Designing a minibinder against interleukin-23 subunit alpha

Our target was interleukin-23 subunit alpha from Colubroidea: MMLHTGHPLQSSLLYLLLLFAASRGMRLPLETDIDWQGCKTASQEILKHLQKLKVTKVEKPLNISLPRRIECNDHCDPDSLGKNSTLCLMKIRWGLHRYQELLTQYAKSDTTTGLRTAMTNLLQLLRKDESSSPAKPIQEWEKSHVVDVILQRLQLFAILMARVFSHCAALNRM

The starting binder was: SEQVKELLEDYKMFDKASKEELEKQIENPDGEEGIEDILDFIEFIKKSVKSYIKLIKDAIKSE

Predicted complex (target, then binder):
């Protein structure tokens, strides 16, 4: 008698176990390797440097691709973070890395050195050094206001990111 | 009490920063997509504030 059966039941069992855990509302632990208090502090330093730069609202360039701010669908809300922070952190790592690339490409100056250093410190605490997609090229004449757009969008991103890390740091103390 | 003080100072900083940024966004929205983006930003902030207040209350209760 031949006992060669396929393996679709193993996949179904894995899905059922995952559904069972989700239906019970089980909390997965936060990533225990991350220094959440350090990330909170580093994100607050980023905000302090942005405040010193007195970032103002400017019209957005049509052809530059900037990382989007953290949105409700990014699973960075407190309930999602308590269950699984991985997706939110992936968004944060990619956004930070892309903003750092943009600052290095378009805004490398003594004025932004403190900000760029604070961003490097936070990226090191997150322990992932993944390269992001390169920024789209822009025309040279657009360069004069692109720095202001980058800083405005980074400030919006950082405000929400700092809230995320403050929440994670508080959850980790519990 | 030091944990509660830290959470309250964080809340104040985030509230000020979020209010200032929202004011900038409302002044010159980028068309209908800009308005939808402002509404999502407001919704994110509302959820975050509710949960942060709960964390402060829990910290007070554990003292």
């Amino acid at each position: 008698m031949m006992l060669h059966t396929g393996h679709p039941l193993q996949s179904s069992l894995l899905y059922l176990l995952l559904l069972f855990a989700a239906s019970r509302g089980m909390r997965l632990p936060l990533e225990t390797d991350i220094d959440w208090q350090g990330c909170k502090t580093a994100s607050q330093e980023i905000l302090k440097h942005l405040q010193k730069l007195k970032v103002t609202k400017v019209e957005k360039p049509l052809n530059i691709s900037l990382p989007r701010r953290i949105e409700c669908n990014d699973h960075c809300d407190p309930d999602s973070l308590g269950k699984n922070s991985t997706l939110c952190l992936m968004k944060i790592r990619w956004g930070l890395h892309r903003y750092q690339e943009l600052l290095t490409q378009y805004a490398k100056s003594d004025t932004t050195t403190g900000l760029r250093t604070a961003m490097t410190n936070l990226l090191q605490l997150l322990r992932k050094d993944e390269s992001s997609s390169p920024a789209k090229p822009i025309q040279e004449w657009e360069k004069s206001h692109v720095v202001d757009v980058i800083l405005q969008r980074l400030q919006l991103f950082a405000i929400l990111m700092a809230r995320v890390f403050s929440h994670c740091a508080a959850l980790n103390r519990m | 009490s030091e944990q509660v003080k830290e959470l309250l100072e964080d809340y104040k900083m985030f509230d000020k920063a979020s209010k200032e940024e929202l004011e900038k966004q409302i002044e010159n929205p980028d068309g209908e997509e800009g308005i939808e983006d402002i509404l999502d930003f407001i919704e994110f902030i509302k959820k975050s504030v509710k949960s942060y207040i709960k964390l402060i209350k829990d910290a007070i209760k554990s003292e």

All structures and binding changes here were computed, not measured in the lab.

We began with E6M, in the binder's first helix, and the complex was predicted to hold together less tightly. Glutamate had hydrogen-bonded to target Q37 and formed salt bridges with K40 and R173. Methionine only grazed Q37 and K40, so this positive patch probably preferred an acid.

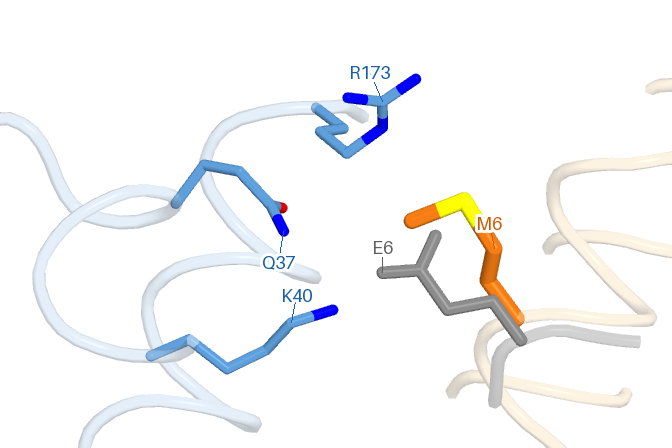
E6M is shown with the old side chain gray, the new one orange, and target Q37, K40 and R173 blue. In every panel, a dashed line is a polar contact in that particular model; the text counts only contacts that most of the models share.

For the Q3K/G34E mutant, predicted affinity improved, and both replacements were kept. Lysine lay against target R173, which glutamine had hardly reached. In the second helix, glutamate formed a salt bridge with target K57 where glycine had made no lasting contact. That pairing plausibly helped, though neither replacement was tested alone.

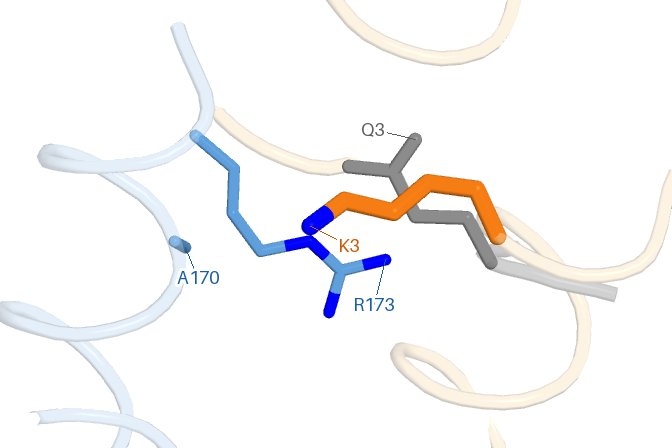
Q3K is shown with target A170 and R173.

With Y11D/F44Y/Y52Q, modelled association was strongly disfavored relative to the best design so far. Binder F44 had nestled among target I70, E71, C72, C76 and L160, Y52 had met target S166 and H167, and Y11 had lacked a steady partner. The mutant could not be placed reliably, leaving the cause open.

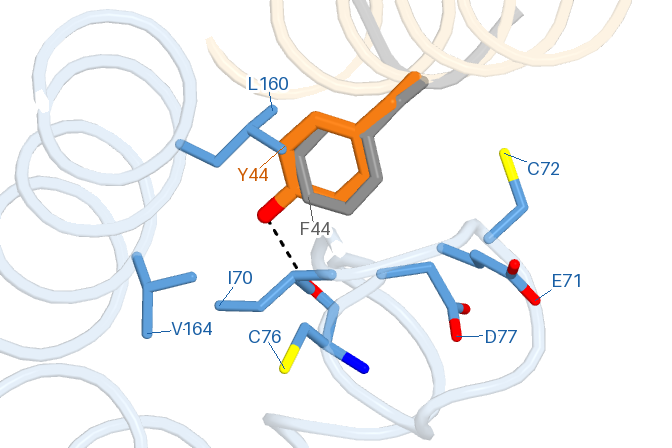
F44Y is shown with target I70, C72, C76 and L160.

On its own, E43K appeared neutral for predicted binding and was not kept. Either side chain rested against target C72, suggesting that this second-helix contact cared little about charge.

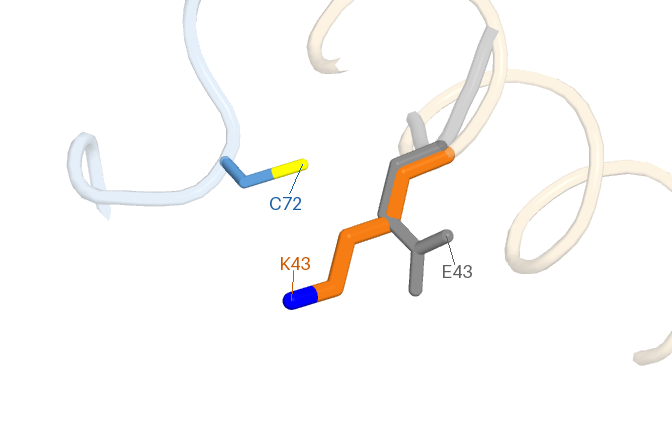
E43K is shown with target C72.

The Y52Q mutant was predicted to be a stronger binder and became the best design so far. Tyrosine had hydrogen-bonded to target S166 and leaned on H167, whereas glutamine hydrogen-bonded to target R163. Binder F44 and K47 also gained contact with target D77. The slimmer polar residue may have let the second helix settle better.

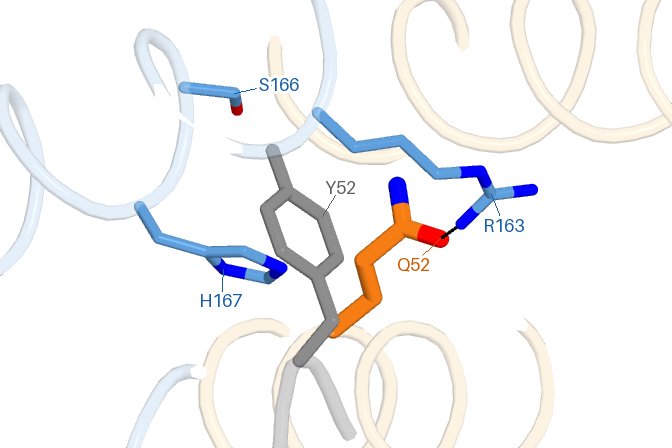
Y52Q is shown with target R163, S166 and H167.

The complex with V49I/Q52R was predicted to be far less tight. Binder position 49 only brushed target R163 either way, but arginine at 52 lost glutamine's hydrogen bond and found no steady partner. A positive charge near target R163 was a plausible cause, though not an isolated one.

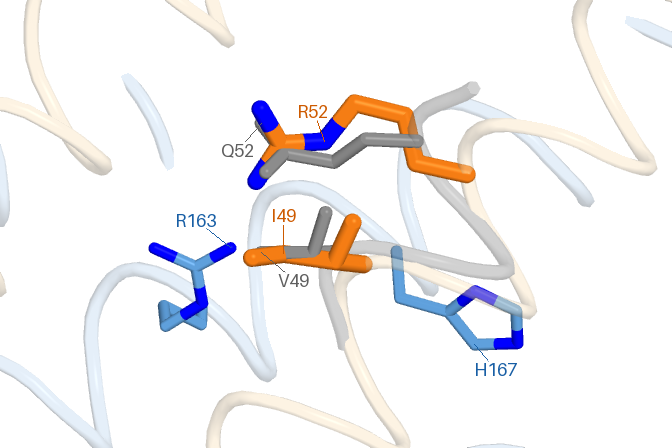
V49I/Q52R is shown with target R163 and H167.

For Y11D alone, computed affinity declined sharply, and no reliable binding arrangement emerged. This first-helix tyrosine had no steady target contact, so contacts did not explain the loss. Perhaps it supported the binder's own fold. Y11D could thus have been enough to sink the earlier triple mutant.

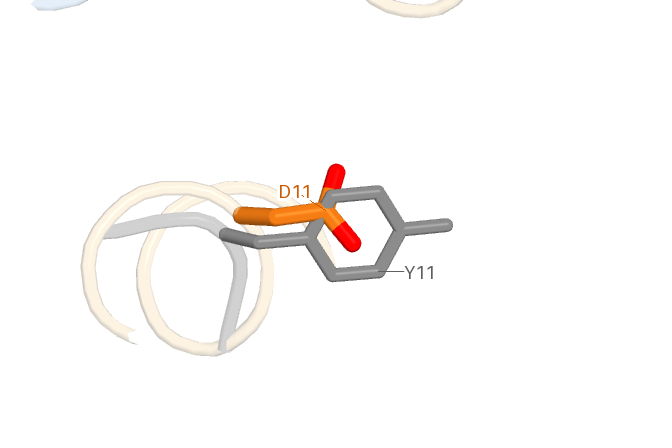
Y11D is shown with no target residue close enough to draw.

For the binder carrying K24R/E43R/S48N, predicted association was on par with the best design so far, which we retained. Binder R24 kept the hydrogen bond to the backbone of target V55 and added contact with T56 and K57, while binder R43 nearly left target C72. Asparagine preserved serine's hydrogen bond to target R163, but not to H167. Gains and losses may have cancelled.

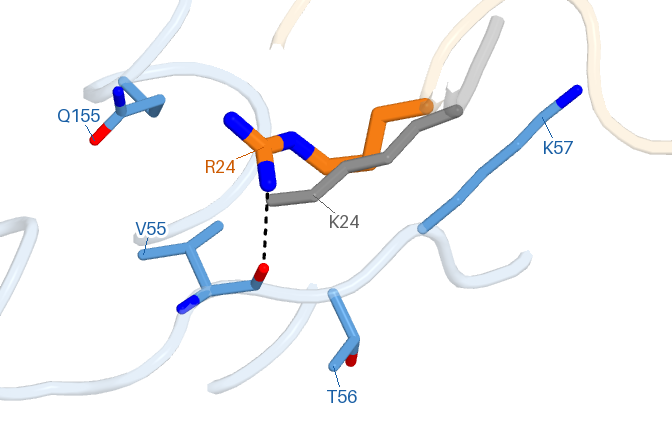
K24R is shown with target V55, T56 and K57.

Taken together, K3E/I45V/Q52Y appeared to disfavor modelled binding strongly. Glutamate touched target R173, which binder K3 no longer held. The shorter valine drew away from target L160 and R163, and tyrosine traded the R163 hydrogen bond for one to target S166. Undoing Y52Q probably hurt, and looser packing may have added to it.

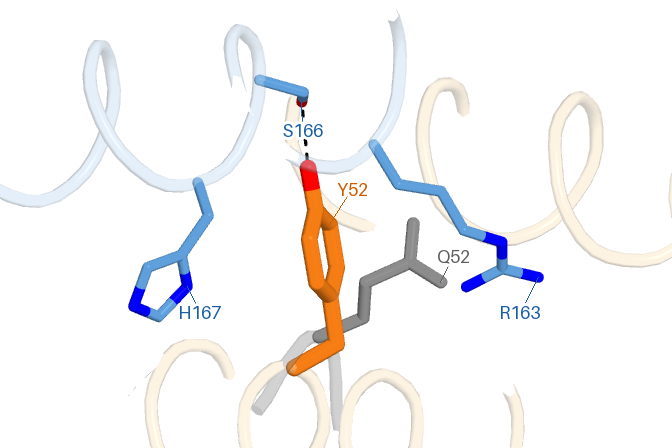
Q52Y is shown with target R163, S166 and H167.

The S48L mutant was predicted to be a far weaker binder. Serine had hydrogen-bonded to target R163 and H167, and with leucine the binder had no dependable placement. Leucine's bulkier side chain cannot make those bonds and may have crowded the site.

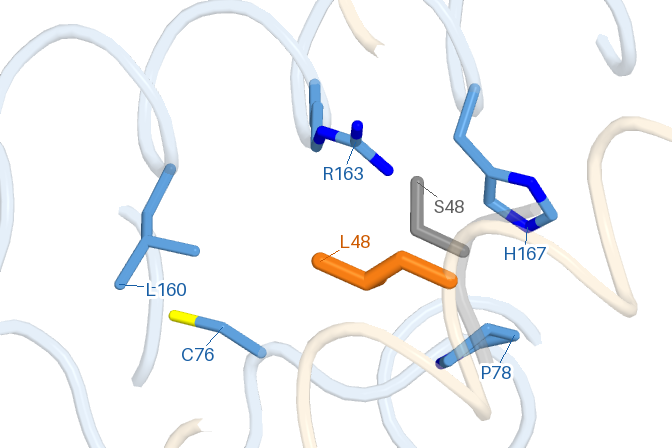
S48L is shown with target P78, R163 and H167.

The F44W complex was predicted to be about as tight as that of the best design so far, so phenylalanine stayed. Tryptophan kept contact with target I70, C72, C76 and L160, exchanging D77 for R163 and V164. This largely nonpolar pocket seemed to accept a larger ring without rewarding it.

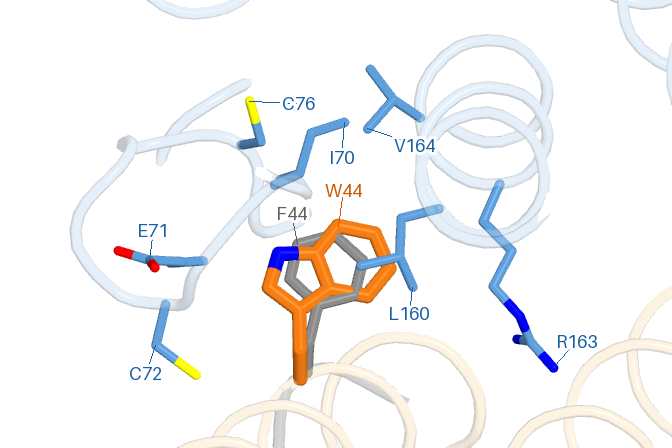
F44W is shown with target I70, C72, C76, L160 and V164.

For I45E/S51L, computed affinity held steady, and neither was kept. Glutamate gave up isoleucine's packing against target L160 but formed a salt bridge with R163. Leucine retained target P78 and reached H167. The new charge pair may merely have repaid the lost packing.

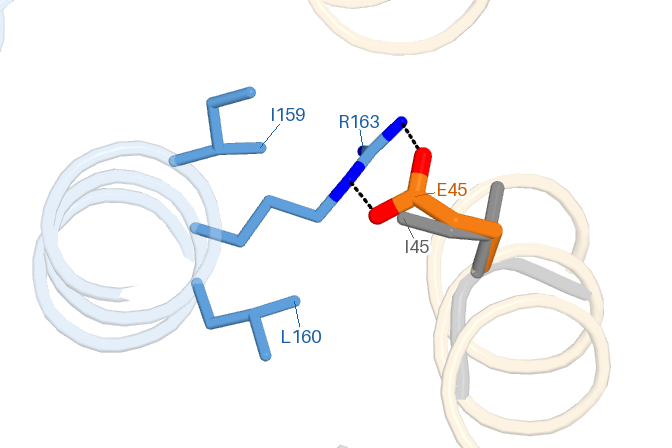
I45E is shown with target I159, L160 and R163.

With K3Y/D10H/F44R, predicted association was heavily disfavored, and the binder's position became uncertain. Binder K3 had lacked a steady partner, but D10 had paired with target K40 and hydrogen-bonded to Q44. Removing that acid, or putting a charge into the pocket that binder F44 had filled, could each have been costly.

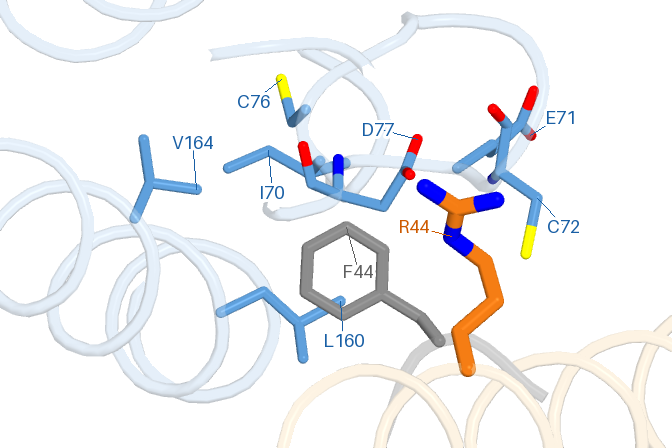
F44R is laid onto the earlier design's pose, with target I70, C72, C76 and L160.

As a group, M13Q/F14Y/S51I appeared neutral for predicted binding and was set aside. Glutamine lost most of methionine's packing against target Q44, L47 and K48. Tyrosine kept phenylalanine's contacts and added hydrogen bonds to target Q44 and S166, while isoleucine reached target H167, possibly compensating.

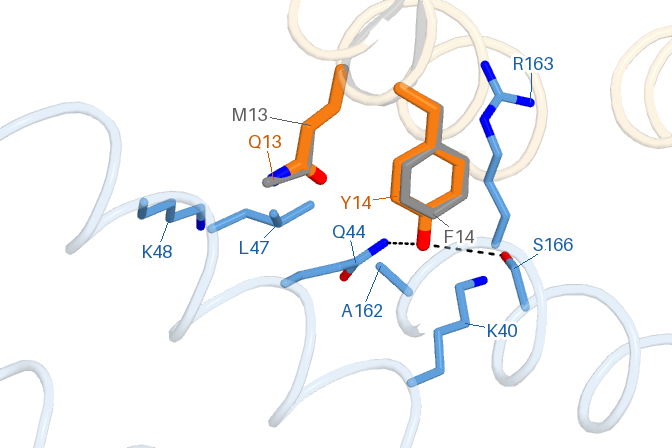
M13Q/F14Y is shown with target Q44, L47, K48 and S166.

The E21I/G31D mutant was predicted to be an equally effective binder and was not adopted. In the first helix, isoleucine lost glutamate's hydrogen bonds to target Q152 and Q155 but lay against Q155 and I159. Binder Q25 took over the bond to target Q152, perhaps evening the trade. Binder loop position 31 had no steady contact either way.

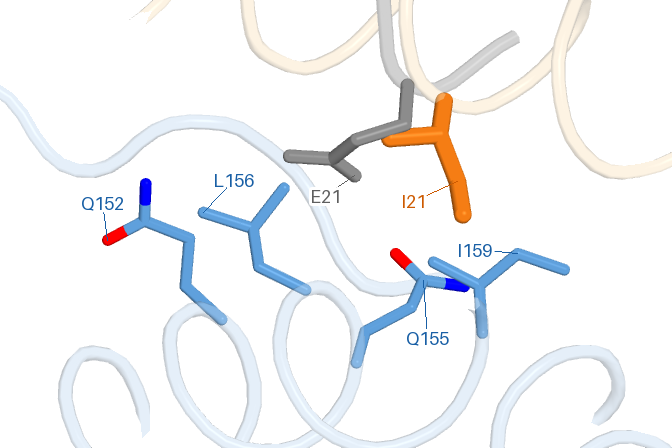
E21I is shown with target Q152, Q155, L156 and I159.

The complex with M13F/E21I/K47V was predicted to be tighter, and all three replacements were carried forward. Phenylalanine covered target Q44, L47 and K48 as methionine had, isoleucine again met target Q155 and I159, and valine touched target P78 where lysine had touched D77. Better nonpolar packing was a plausible reason. Since E21I had brought no gain alongside G31D, the other replacements may have mattered, but none was isolated.

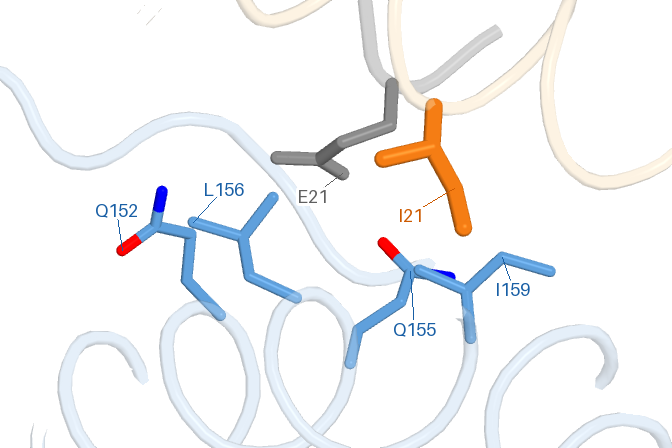
E21I is shown in this mutant with target Q152, Q155, L156 and I159.

For F13N/K16T, predicted affinity declined steeply. Asparagine lost the ring's hold on target Q44, L47 and K48, while threonine, replacing a lysine with no steady contact, only skimmed target Q51. Binder F14 and S18 also lost hydrogen bonds to target R163. Losing bulk at position 13 may have unseated the first helix, though K16T could have contributed.

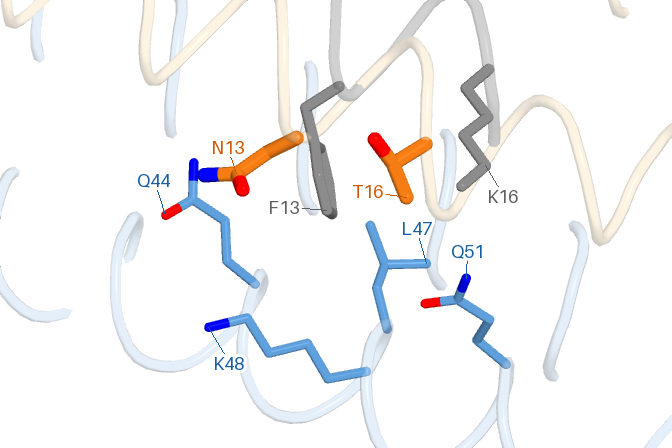
F13N/K16T is shown with target Q44, L47, K48 and Q51.

For the binder carrying I21Q/F44Y/V49T, modelled association was disfavored. Glutamine kept target I159 but shifted from Q155 to L156. Tyrosine hydrogen-bonded to the backbone of target C76 and lost I70, while threonine, like valine, scarcely met target R163. Each replacement added polarity, which may have disturbed packing, but their effects could not be separated.

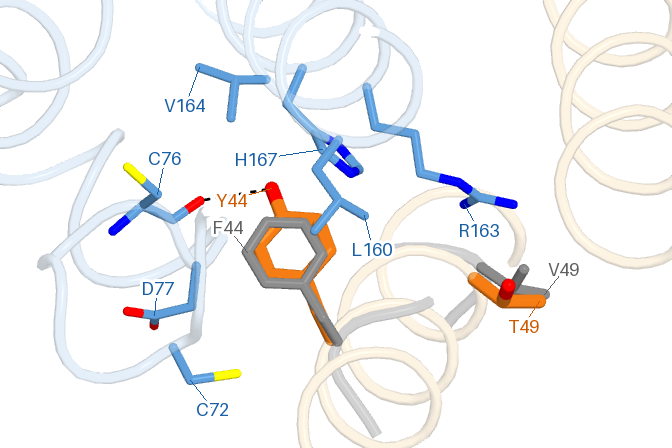
F44Y/V49T is shown with target C72, C76, L160 and R163.

The best design overall carried Q3K/M13F/E21I/G34E/K47V/Y52Q and was predicted to bind far better than the start: SEKVKELLEDYKFFDKASKEILEKQIENPDGEEEIEDILDFIEFIKVSVKSQIKLIKDAIKSE

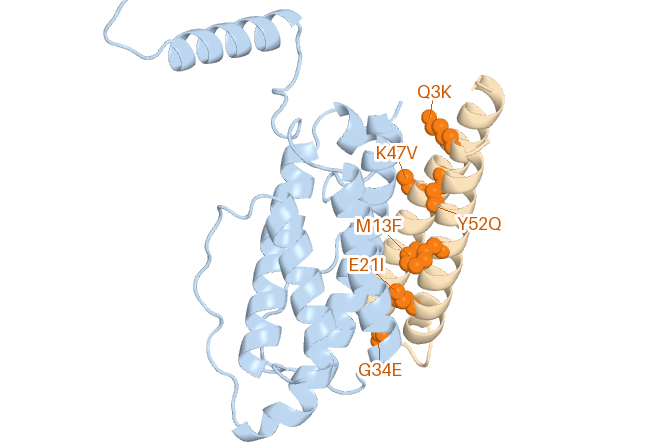
The final complex is shown with the target pale blue, the binder pale orange and the changed side chains as orange spheres.

So what did this target want? The predictions favored acids at binder positions 6 and 10, facing target K40, and probably at 34, facing target K57. Binder D37 and D40 paired with target R69 but were never varied. The favored design had large nonpolar residues at 13, 14, 41 and 44, with F13 over target L47 and F44 in the pocket by target L160, and smaller nonpolar ones at 21 and 47. Around target R163, the predictions favored modest hydrogen-bonding side chains, namely serine or perhaps asparagine at binder 48 and glutamine at 52.

On the binder, the predictions argued against methionine at 6, aspartate at 11 despite its lack of target contact, and leucine at 48. Less directly, through combined replacements, they also argued against asparagine at 13 and arginine at 44 or 52.